# Antibody Fv variants against a rhodanese domain-containing protein

The target is a rhodanese domain-containing protein from Pseudomonadota.

Target sequence: MGFKALLGRANTEIETISVDDAKDHLASKDVLFIDVRETQEVQNTGGLPGHVHVPRGFLEFIADPESPMHKPELSSGKRLVLYCASGGRSALAAKTLQDMGITDVCHIAGGYTAWVESGGPTE

Starting Fv, numbered sequentially along each chain: VH: EVQLVQSGAEVKKPGSSVKVSCKASGYTFTAYAMHWVRQAPGQGLEWIGEIHIDYDYINYNQKFKDRATLTVDKSTSTAYMELSSLRSEDTAVYYCARIASRTSSSRGFDIWGQGTLVTVSS VL: DIQMTQSPSSVSASVGDRVTITCKASQGNGNLRAWYQQKPGKSPKLLIYARSRRASGVPSRFSDSGSGTDFTLTISSLQPEDFATYFCQQRYKQSITFGGGTKVEIK

Computed backbone of the complex, before any changes:
């Protein structure tokens, strides 16, 4: 199974929201934006307001409450809104979280690129 | 202007196959998954499967996976559903339906074909 | 193997009545759900998707509520054009499942 089939399967199971839908969450206290890009990408561009940085390569260890790497923000009861640069990595990340039992998750179609192109605020 | 136009009604004998076509217009065909759903007379809706043209991904309802085949012809923007080994309980209206692109937060079917009645009788 | 129980199977109602239709899935997380309206001889029409987002042109009297495996369509004040059959839908993992339908009839 190649990367296209993995993305196709992930996209059938996960909730995908548009950039416009994600902007509606900017004022919400019930949402947490999760940036799954590499550290250099976030340093080069910034991210969404209030994001928590969880690189894709550490996702499982940071999200699991039993892991010593766990970030408590991810188990706070907030809806997790994942994004990466273009939506590929975040789709696979969202499926991984759902498979781990963390089901109140979604990801942003088109990722950081689409967010910036639409005039979304950054920090 | 977005449309899905299906092939006409068919009458088939048990044990044969049917291939229903669904021609798309008014949108970028390859950017959207195509679904197939059927409805037996007086009954509810039953999902058959989906084909993701740009992701090389086809997913079937387990009930149909051994008999249903979903294909597309990108050059004519046409999707096809073939159902083999037909039986009388396969008598139904068969719909193609578009789901919004993979970027939609919903898997709702926003555009439907007009339906194709397939009657299976001796 | 996911079962979707939609109730009631039919309801007799008058114009102006509040109508409530419920769906219960044997498995699901409530993230990907939709409601459809179907009139005789016609294709289904999408009413609500993305939990509570109404499709273009759908009146505000249609609303969705619920979480997890239980969700409800409410028609707050039934209109003459609302007499139809309604179906819920869920996607969970690789499965799309429809409810059995609710026929809303004139009393």
């Amino acid at each position: 199974m190649g990367f296209k089939a993995l993305l196709g399967r992930a996209n059938t199971e996960i909730e995908t929201i548009s950039v416009d839908d994600a902007k509606d969450h900017l004022a919400s206290k019930d949402v947490l934006f999760i940036d799954v890009r590499e550290t250099q990408e976030v340093q080069n561009t910034g991210g969404l307001p209030g994001h928590v940085h969880v690189p894709r390569g550490f996702l499982e260890f940071i999200a699991d409450p039993e892991s010593p790497m766990h970030k408590p923000e991810l188990s706070s009861g907030k809806r997790l809104v994942l994004y990466c640069a273009s939506g590929g990595r975040s789709a696979l990340a969202a499926k991984t979280l759902q498979d781990m039992g963390i089901t109140d998750v979604c990801h942003i179609a088109g990722g950081y690129t689409a967010w910036v192109e639409s005039g979304g605020p950054t920090e | 202007e977005v449309q899905l136009v299906q092939s006409g009604a068919e009458v088939k004998k048990p044990g044969s196959s049917v291939k229903v076509s669904c021609k798309a217009s008014g949108y970028t065909f390859t950017a959207y998954a195509m679904h197939w759903v059927r409805q037996a007379p007086g009954q509810g809706l039953e999902w058959i499967g989906e084909i993701h043209i740009d992701y090389d991904y086809i997913n079937y309802n387990q009930k149909f996976k051994d008999r249903a085949t979903l294909t597309v012809d990108k050059s004519t923007s046409t999707a096809y559903m073939e159902l083999s080994s037909l039986r009388s309980e396969d008598t139904a209206v068969y719909y193609c339906a578009r789901i919004a692109s993979r970027t939609s937060s919903s898997r709702g079917f926003d555009i439907w074909g007009q339906g194709t009645l397939v009657t299976v009788s001796s | 193997d996911i079962q979707m129980t939609q109730s009631p199977s039919s309801v007799s109602a008058s114009v102006g009545d509040r109508v409530t239709i419920t769906c219960k899935a044997s498995q699901g997380n409530g993230n990907l759900r939709a409601w459809y309206q179907q009139k005789p001889g016609k294709s289904p029409k999408l009413l609500i998707y993305a939990r509570s987002r109404r499709a273009s042109g759908v009146p505000s009297r249609f609303s969705d509520s619920g979480s997890g495996t239980d969700f409800t369509l409410t028609i707050s004040s039934l209109q003459p054009e609302d007499f139809a059959t309604y179906f819920c839908q869920q996607r969970y993992k690789q499965s799309i499942t429809f409810g059995g339908g609710t026929k809303v009839e004139i009393k």

All structures and binding outcomes here are computed predictions, not measurements.

## Trial 1: VH Tyr57Arg

Introduced into the starting Fv, VH Tyr57Arg is a large setback for predicted binding. The tyrosine, in CDR-H2, lies against Gly8, Arg9 and Thr12 of a target helix. The variant cannot be placed reliably, but losing the ring and adding positive charge near target Arg9 are plausible causes.

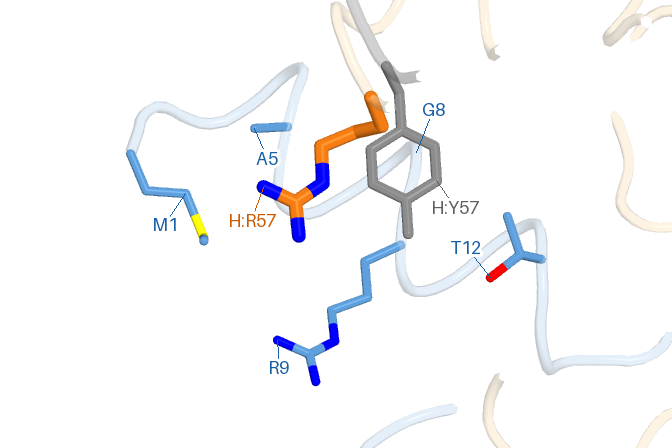
VH Tyr57Arg, with the old side chain gray, the new one orange, and target residues including Gly8, Arg9 and Thr12 blue. These views use one predicted model apiece and draw its polar contacts as dashes; a bond that most other predictions lack is treated as absent in the text.

## Trial 2: VL Asn31Lys

The short version for VL Asn31Lys: worse predicted binding. The CDR-L1 asparagine hydrogen-bonds to the backbone of target Thr103. With lysine there is no dependable pose, so the fate of that bond is unknown.

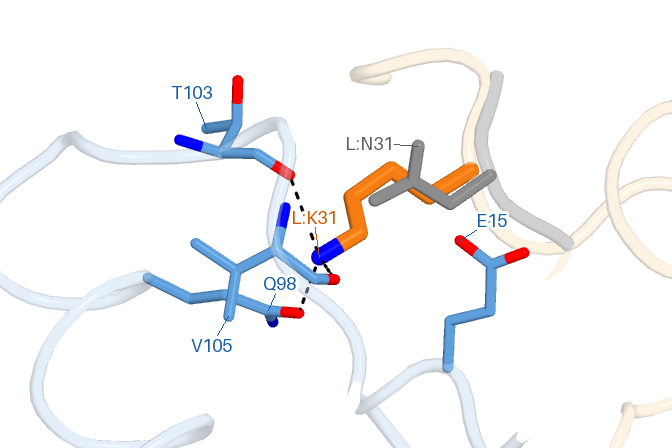
VL Asn31Lys with target Glu15, Gln98, Thr103 and Val105.

## Trial 3: VH Arg107Asn, VL Arg51Tyr, VL Gln94Trp

As a result of these replacements, much predicted affinity is lost. Beforehand, VH Arg107 hydrogen-bonds to the backbone of target Asn11, VL Arg51 forms salt bridges with target Glu15 and Asp104, and VL Gln94 hydrogen-bonds to target Arg9, Thr12 and Glu13. Disrupting this polar network probably hurts, though the new pose is uncertain and no replacement is isolated.

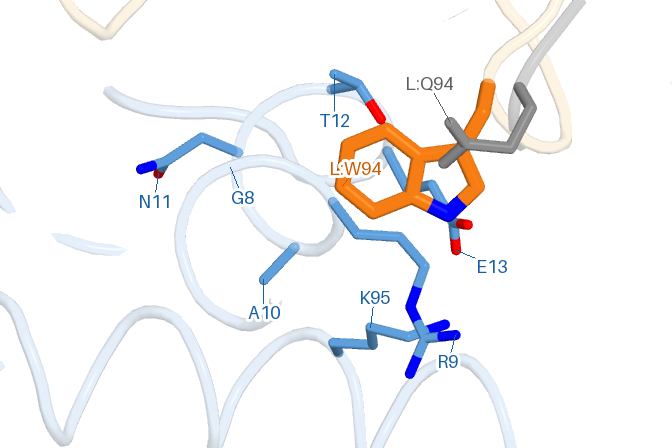
VL Gln94Trp laid onto the earlier pose, near target Arg9, Thr12 and Glu13.

## Trial 4: VH Ser105Met

Our model estimates that VH Ser105Met sharply diminishes binding. The small CDR-H3 serine rests against target Thr16. Methionine may be too long for the space, although no trustworthy pose confirms this.

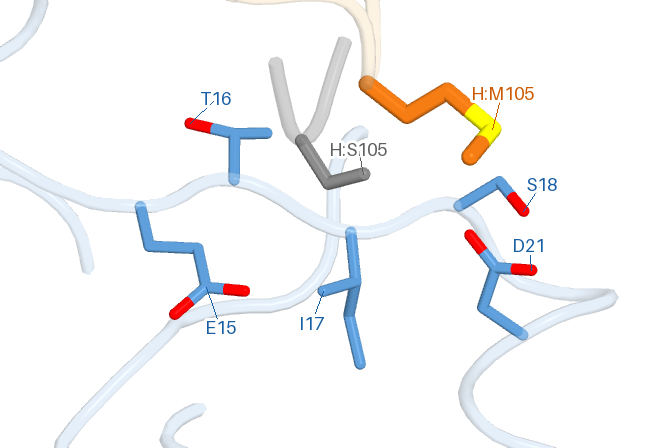
VH Ser105Met near target Thr16, Ile17 and Ser18.

## Trial 5: VH Glu50Asp, VH Tyr55Gln, VL Leu32Pro

With these replacements, the Fv is expected to bind far less readily. Originally, VH Glu50 grazes target Thr12, VH Tyr55 covers target Gly8, and VL Leu32 lies along target Glu13, Ile14 and Glu15. Lost packing or a proline-distorted CDR-L1 could be responsible, but the variant finds no convincing placement.

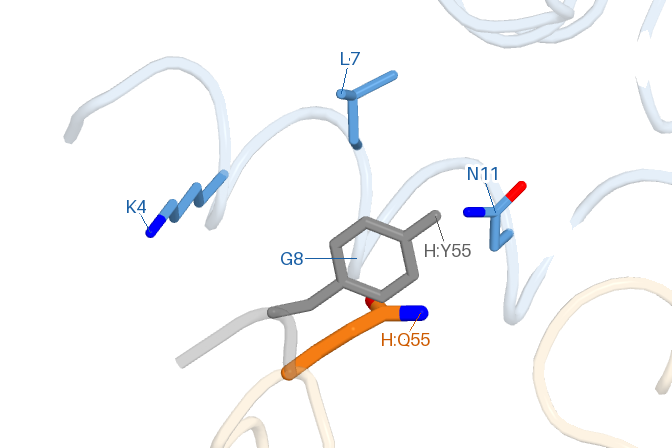
VH Tyr55Gln with target Lys4, Leu7, Gly8 and Asn11.

## Trial 6: VH Ser101Ile

Introduced into CDR-H3, VH Ser101Ile is an improvement for predicted binding. Serine makes no consistent contact and isoleucine only brushes target Asn11, so the benefit may be indirect. VH His52 gains packing with target Gly8, VH Tyr55 reaches target Lys4, and VL Arg91 adds a hydrogen bond to target Thr12, while VH Thr103 and VL Gln94 lose contacts. This variant replaces the starting Fv as the current lead.

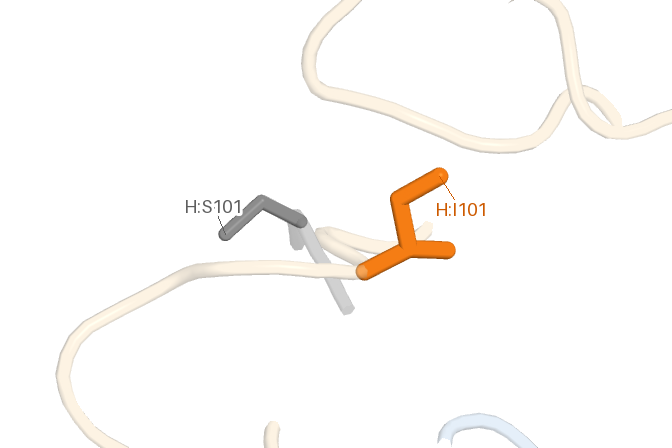
VH Ser101Ile, with the old binder laid onto the new pose and no target residue near enough to draw.

## Trial 7: VH Tyr57Asp, VL Arg53Lys, VL Gln94Leu

The short version for this trio: weaker modelled binding. VH Asp57 trades the ring's helix packing for a salt bridge with target Arg9. VL Lys53 keeps the bridge to target Asp21, and VL Leu94 firms up contact with target Arg9 and Glu13. VH His52 and VH Tyr55 also lose helix contacts, and the gains apparently fail to compensate.

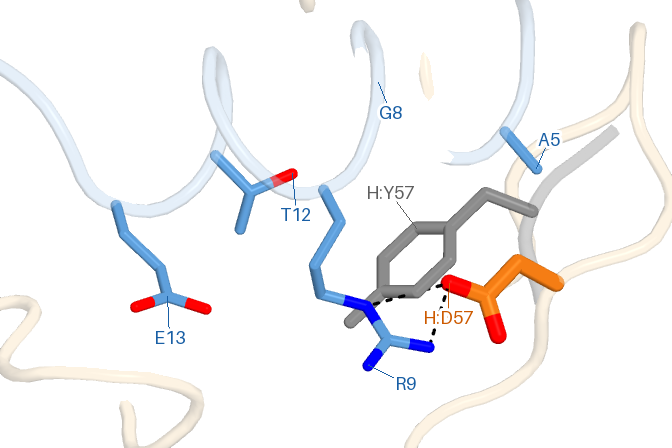
VH Tyr57Asp near target Gly8, Arg9 and Thr12.

## Trial 8: VH His52Leu, VH Asp54Glu, VH Ile99Ser

As a result of these replacements, predicted affinity is gained. Where histidine meets only target Gly8, VH Leu52 also covers target Asn11 and Thr12, suggesting a better fit to the helix. VH Glu54 still only grazes target Lys4, and VH position 99 still has no stable contact.

The pose shifts: VH Asp56 forms a salt bridge with target Lys4, VH Tyr57 reaches target Ala5, and VH Ile101 meets target Thr16. Some contacts go, including the hydrogen bond from VH Tyr55 to target Asn11. No single replacement can be credited, and all three enter the current lead.

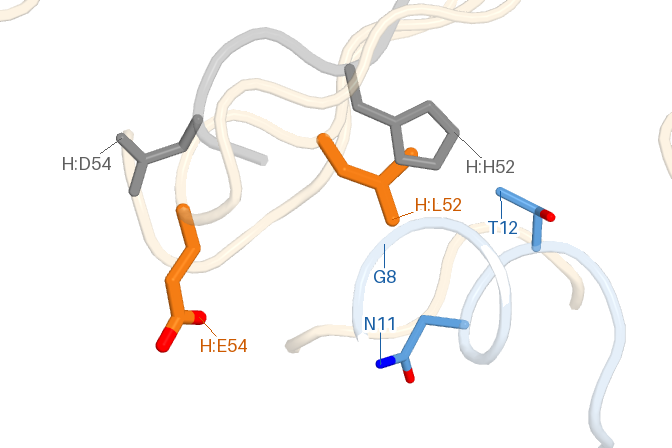
VH His52Leu and VH Asp54Glu with target Gly8, Asn11 and Thr12.

## Trial 9: VH Tyr55Ser

Our model estimates that VH Tyr55Ser leaves binding about the same. Tyrosine spans target Lys4, Leu7 and Gly8, whereas serine keeps only the first. This ring seems dispensable here, perhaps helped by new packing between VH Glu50 and target Thr12. The current lead keeps tyrosine.

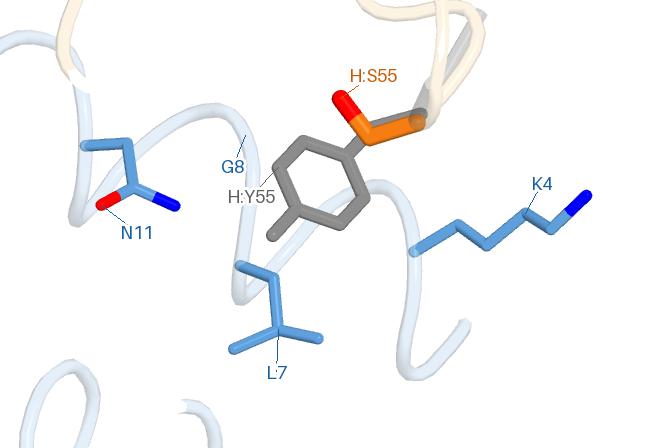
VH Tyr55Ser with target Lys4, Leu7, Gly8 and Asn11.

## Trial 10: VH Tyr57Arg

Given VH Tyr57Arg, the current lead is predicted to bind far less readily. Arginine retains contact with target Gly8 and Arg9 but gives up target Ala5 and Thr12, and CDR-H3 loses packing against target Thr16. A flexible cation appears to be a poor substitute for a broad ring beside a target arginine.

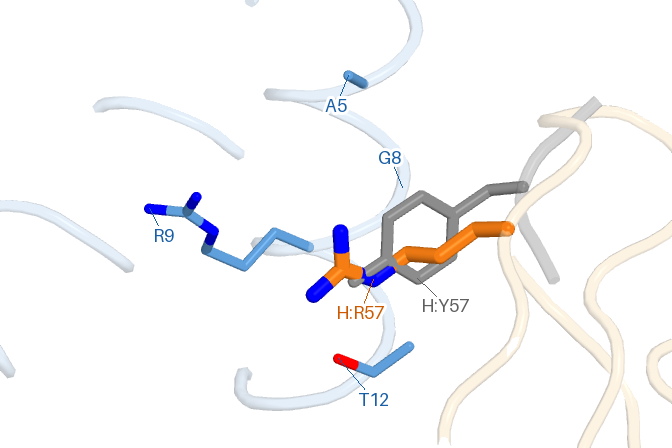
VH Tyr57Arg with target Ala5, Gly8, Arg9 and Thr12.

## Trial 11: VH Tyr57Leu, VH Arg102Val, VL Lys93Tyr

Introduced together, these replacements are a setback for computed binding. VH Leu57 merely skims the helix that tyrosine covers, and VH position 102 stays marginal. In a shifted pose, VL Tyr93 gains packing with target Glu13, Gln98 and Asp99 and hydrogen-bonds to the last, but VH Asp56 loses its bridge to target Lys4. The helix losses may outweigh the new contacts.

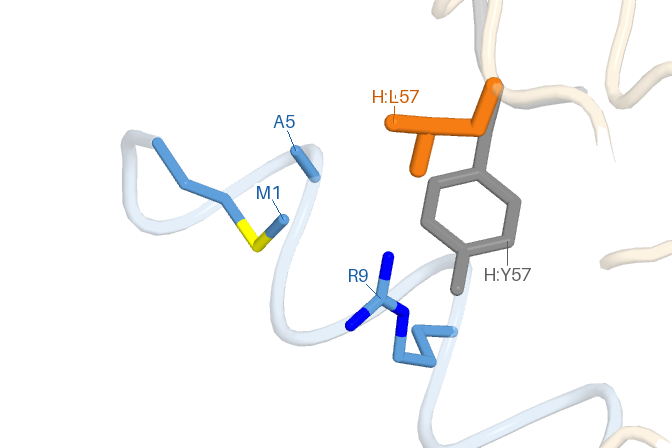
VH Tyr57Leu with target Met1, Ala5 and Arg9, the old binder laid onto the new pose.

## Trial 12: VH Tyr57Asp

The short version for VH Tyr57Asp alone: worse expected binding. Of the ring's contacts with target Ala5, Gly8, Arg9 and Thr12, aspartate retains only the glycine, and the salt bridge of trial 7 is absent. Complementary charge does not seem to replace surface coverage.

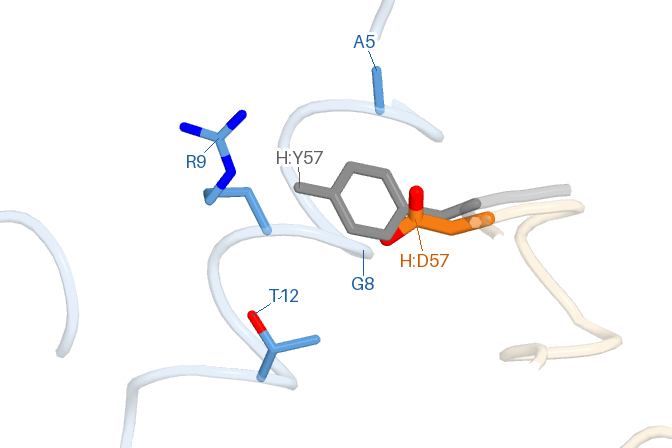
VH Tyr57Asp with target Ala5, Gly8, Arg9 and Thr12.

## Trial 13: VL Asn31Lys

As a result of VL Asn31Lys, predicted affinity is essentially neither gained nor lost. Lysine preserves the hydrogen bond to the backbone of target Thr103 and leans against that residue, while VL Leu32 loses target Glu13. The contrast with trial 2 suggests that tolerance depends on the rest of the Fv. Asparagine stays.

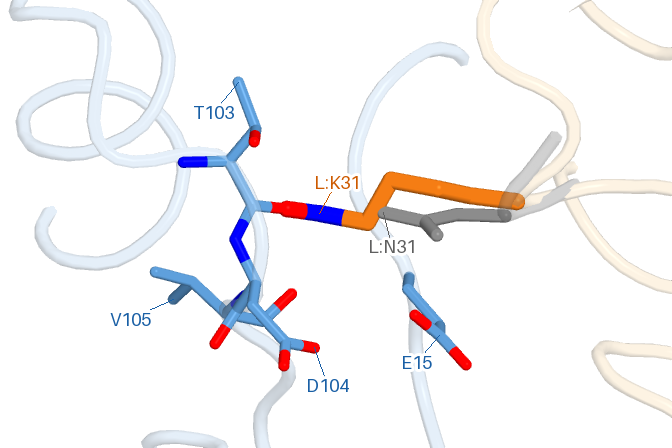
VL Asn31Lys with target Glu15, Thr103, Asp104 and Val105.

## Trial 14: VL Ile96Leu

Our model estimates that VL Ile96Leu boosts binding. Neither side chain at this CDR-L3 position touches the target consistently, and VL Leu32 loses target Glu13, so the contacts do not explain the gain. The replacement joins the current lead.

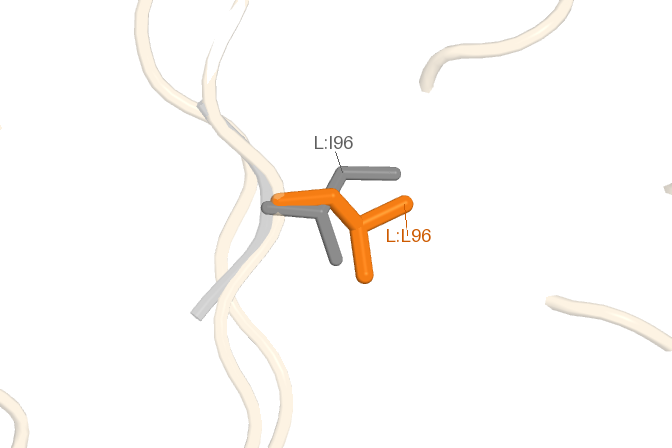
VL Ile96Leu, with no target residue near enough to draw.

## Trial 15: VL Leu32Val

With VL Leu32Val, the Fv is predicted to bind less readily. Leucine lies against Ile14 and Glu15 in a target loop, while valine reaches only the glutamate. The shorter side chain probably cannot span the gap.

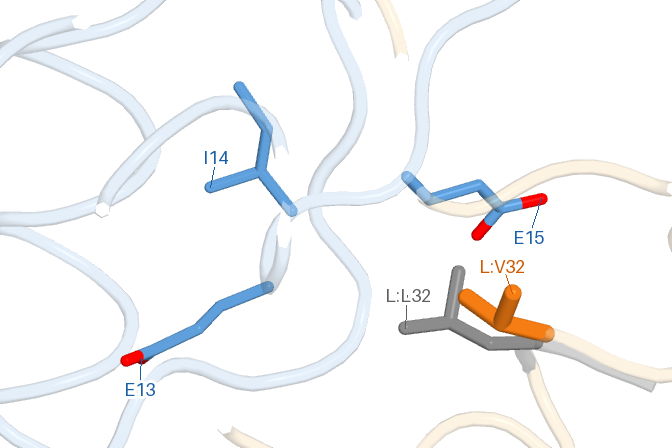
VL Leu32Val with target Glu13, Ile14 and Glu15.

## Trial 16: VH Tyr55Arg, VH Ser105Thr, VL Gln94Arg

Introduced into the current lead, this set is a large setback for modelled binding. VH Arg55 loses target Lys4 but hydrogen-bonds to target Asn11. VH Thr105 loses serine's backbone-to-backbone bond with that asparagine, and the contacts of VH Ser106 rearrange. VL Arg94 gives up hydrogen bonds to target Thr12 and Glu13 and sits against target Arg9. Both CDR-H3 crowding and charge repulsion may contribute.

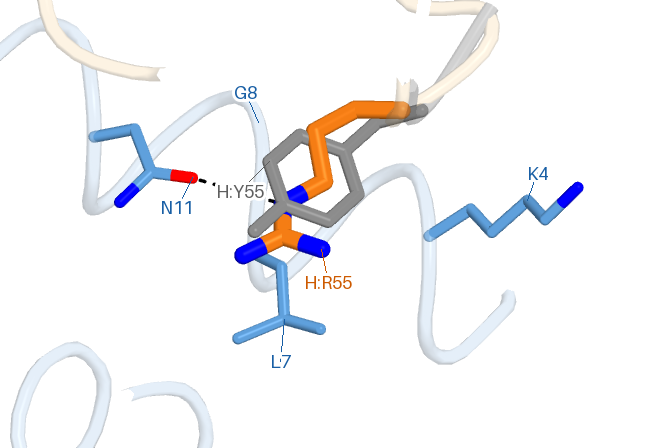
VH Tyr55Arg with target Lys4, Leu7, Gly8 and Asn11.

## Trial 17: VL Tyr49His, VL Arg53His, VL Lys93Leu

The short version for these replacements: little predicted change in binding. VL His49, in the framework, loses a faint contact with target Asp21, and VL His53 loses arginine's salt bridges to target Asp21 and Asp24. Possibly in compensation, VH Arg107 pairs with target Asp21 and VL Leu93 settles against target Glu13. None is carried forward.

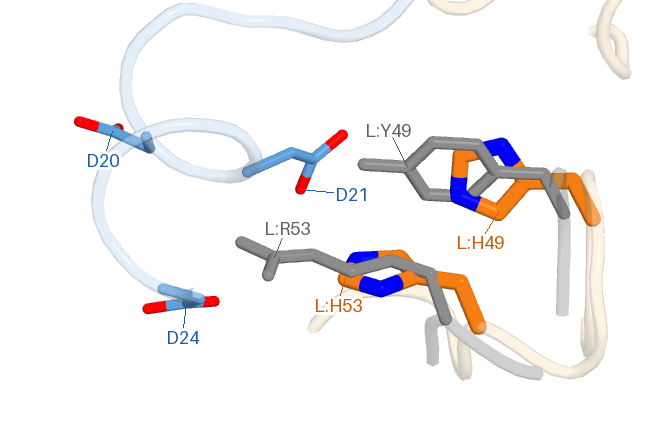
VL Arg53His and VL Tyr49His with target Asp20, Asp21 and Asp24.

## The final design

The best design is that of trial 14, carrying VH His52Leu, Asp54Glu, Ile99Ser and Ser101Ile together with VL Ile96Leu. Its predicted binding is far better than that of the starting Fv, and its interface is modelled with confidence.

Final Fv: VH: EVQLVQSGAEVKKPGSSVKVSCKASGYTFTAYAMHWVRQAPGQGLEWIGEILIEYDYINYNQKFKDRATLTVDKSTSTAYMELSSLRSEDTAVYYCARSAIRTSSSRGFDIWGQGTLVTVSS VL: DIQMTQSPSSVSASVGDRVTITCKASQGNGNLRAWYQQKPGKSPKLLIYARSRRASGVPSRFSDSGSGTDFTLTISSLQPEDFATYFCQQRYKQSLTFGGGTKVEIK

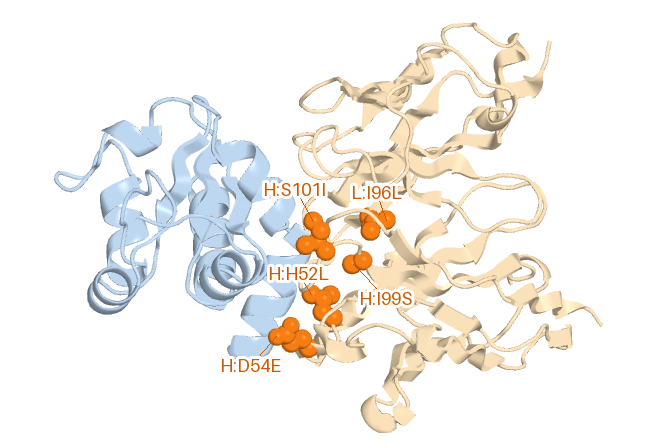
The final complex, with the target pale blue, the binder pale orange and side chains that differ from the start as orange spheres.

## What this target wants

The predictions favor broad CDR-H2 packing on the target helix from Lys4 to Thr12. The aromatic VH Tyr57 has the strongest support, while the ring of VH Tyr55 appears optional. Aliphatic VH Leu52 and acidic VH Asp56, paired with target Lys4, complete the patch, though neither is tested alone.

Along the following target loop, they favor hydrophobic reach at VH Ile101 and VL Leu32. A small VH Ser105 suits the close approach to the target backbone, which also takes hydrogen bonds from VH Ser106, VH Arg107, VL Asn31 and VL Arg91. Neutral, polar VL Gln94 engages target Thr12 and Glu13. Basic VL Arg51 and VH Arg107 meet target Glu15, with the former also bridging target Asp104, whereas the bridges of VL Arg53 seem replaceable. Leucine is preferred at VL position 96 despite making no stable contact.

The predictions argue against trading VH Tyr57 for a charged residue, enlarging VH Ser105, shortening VL Leu32, or placing positive charge beside target Arg9.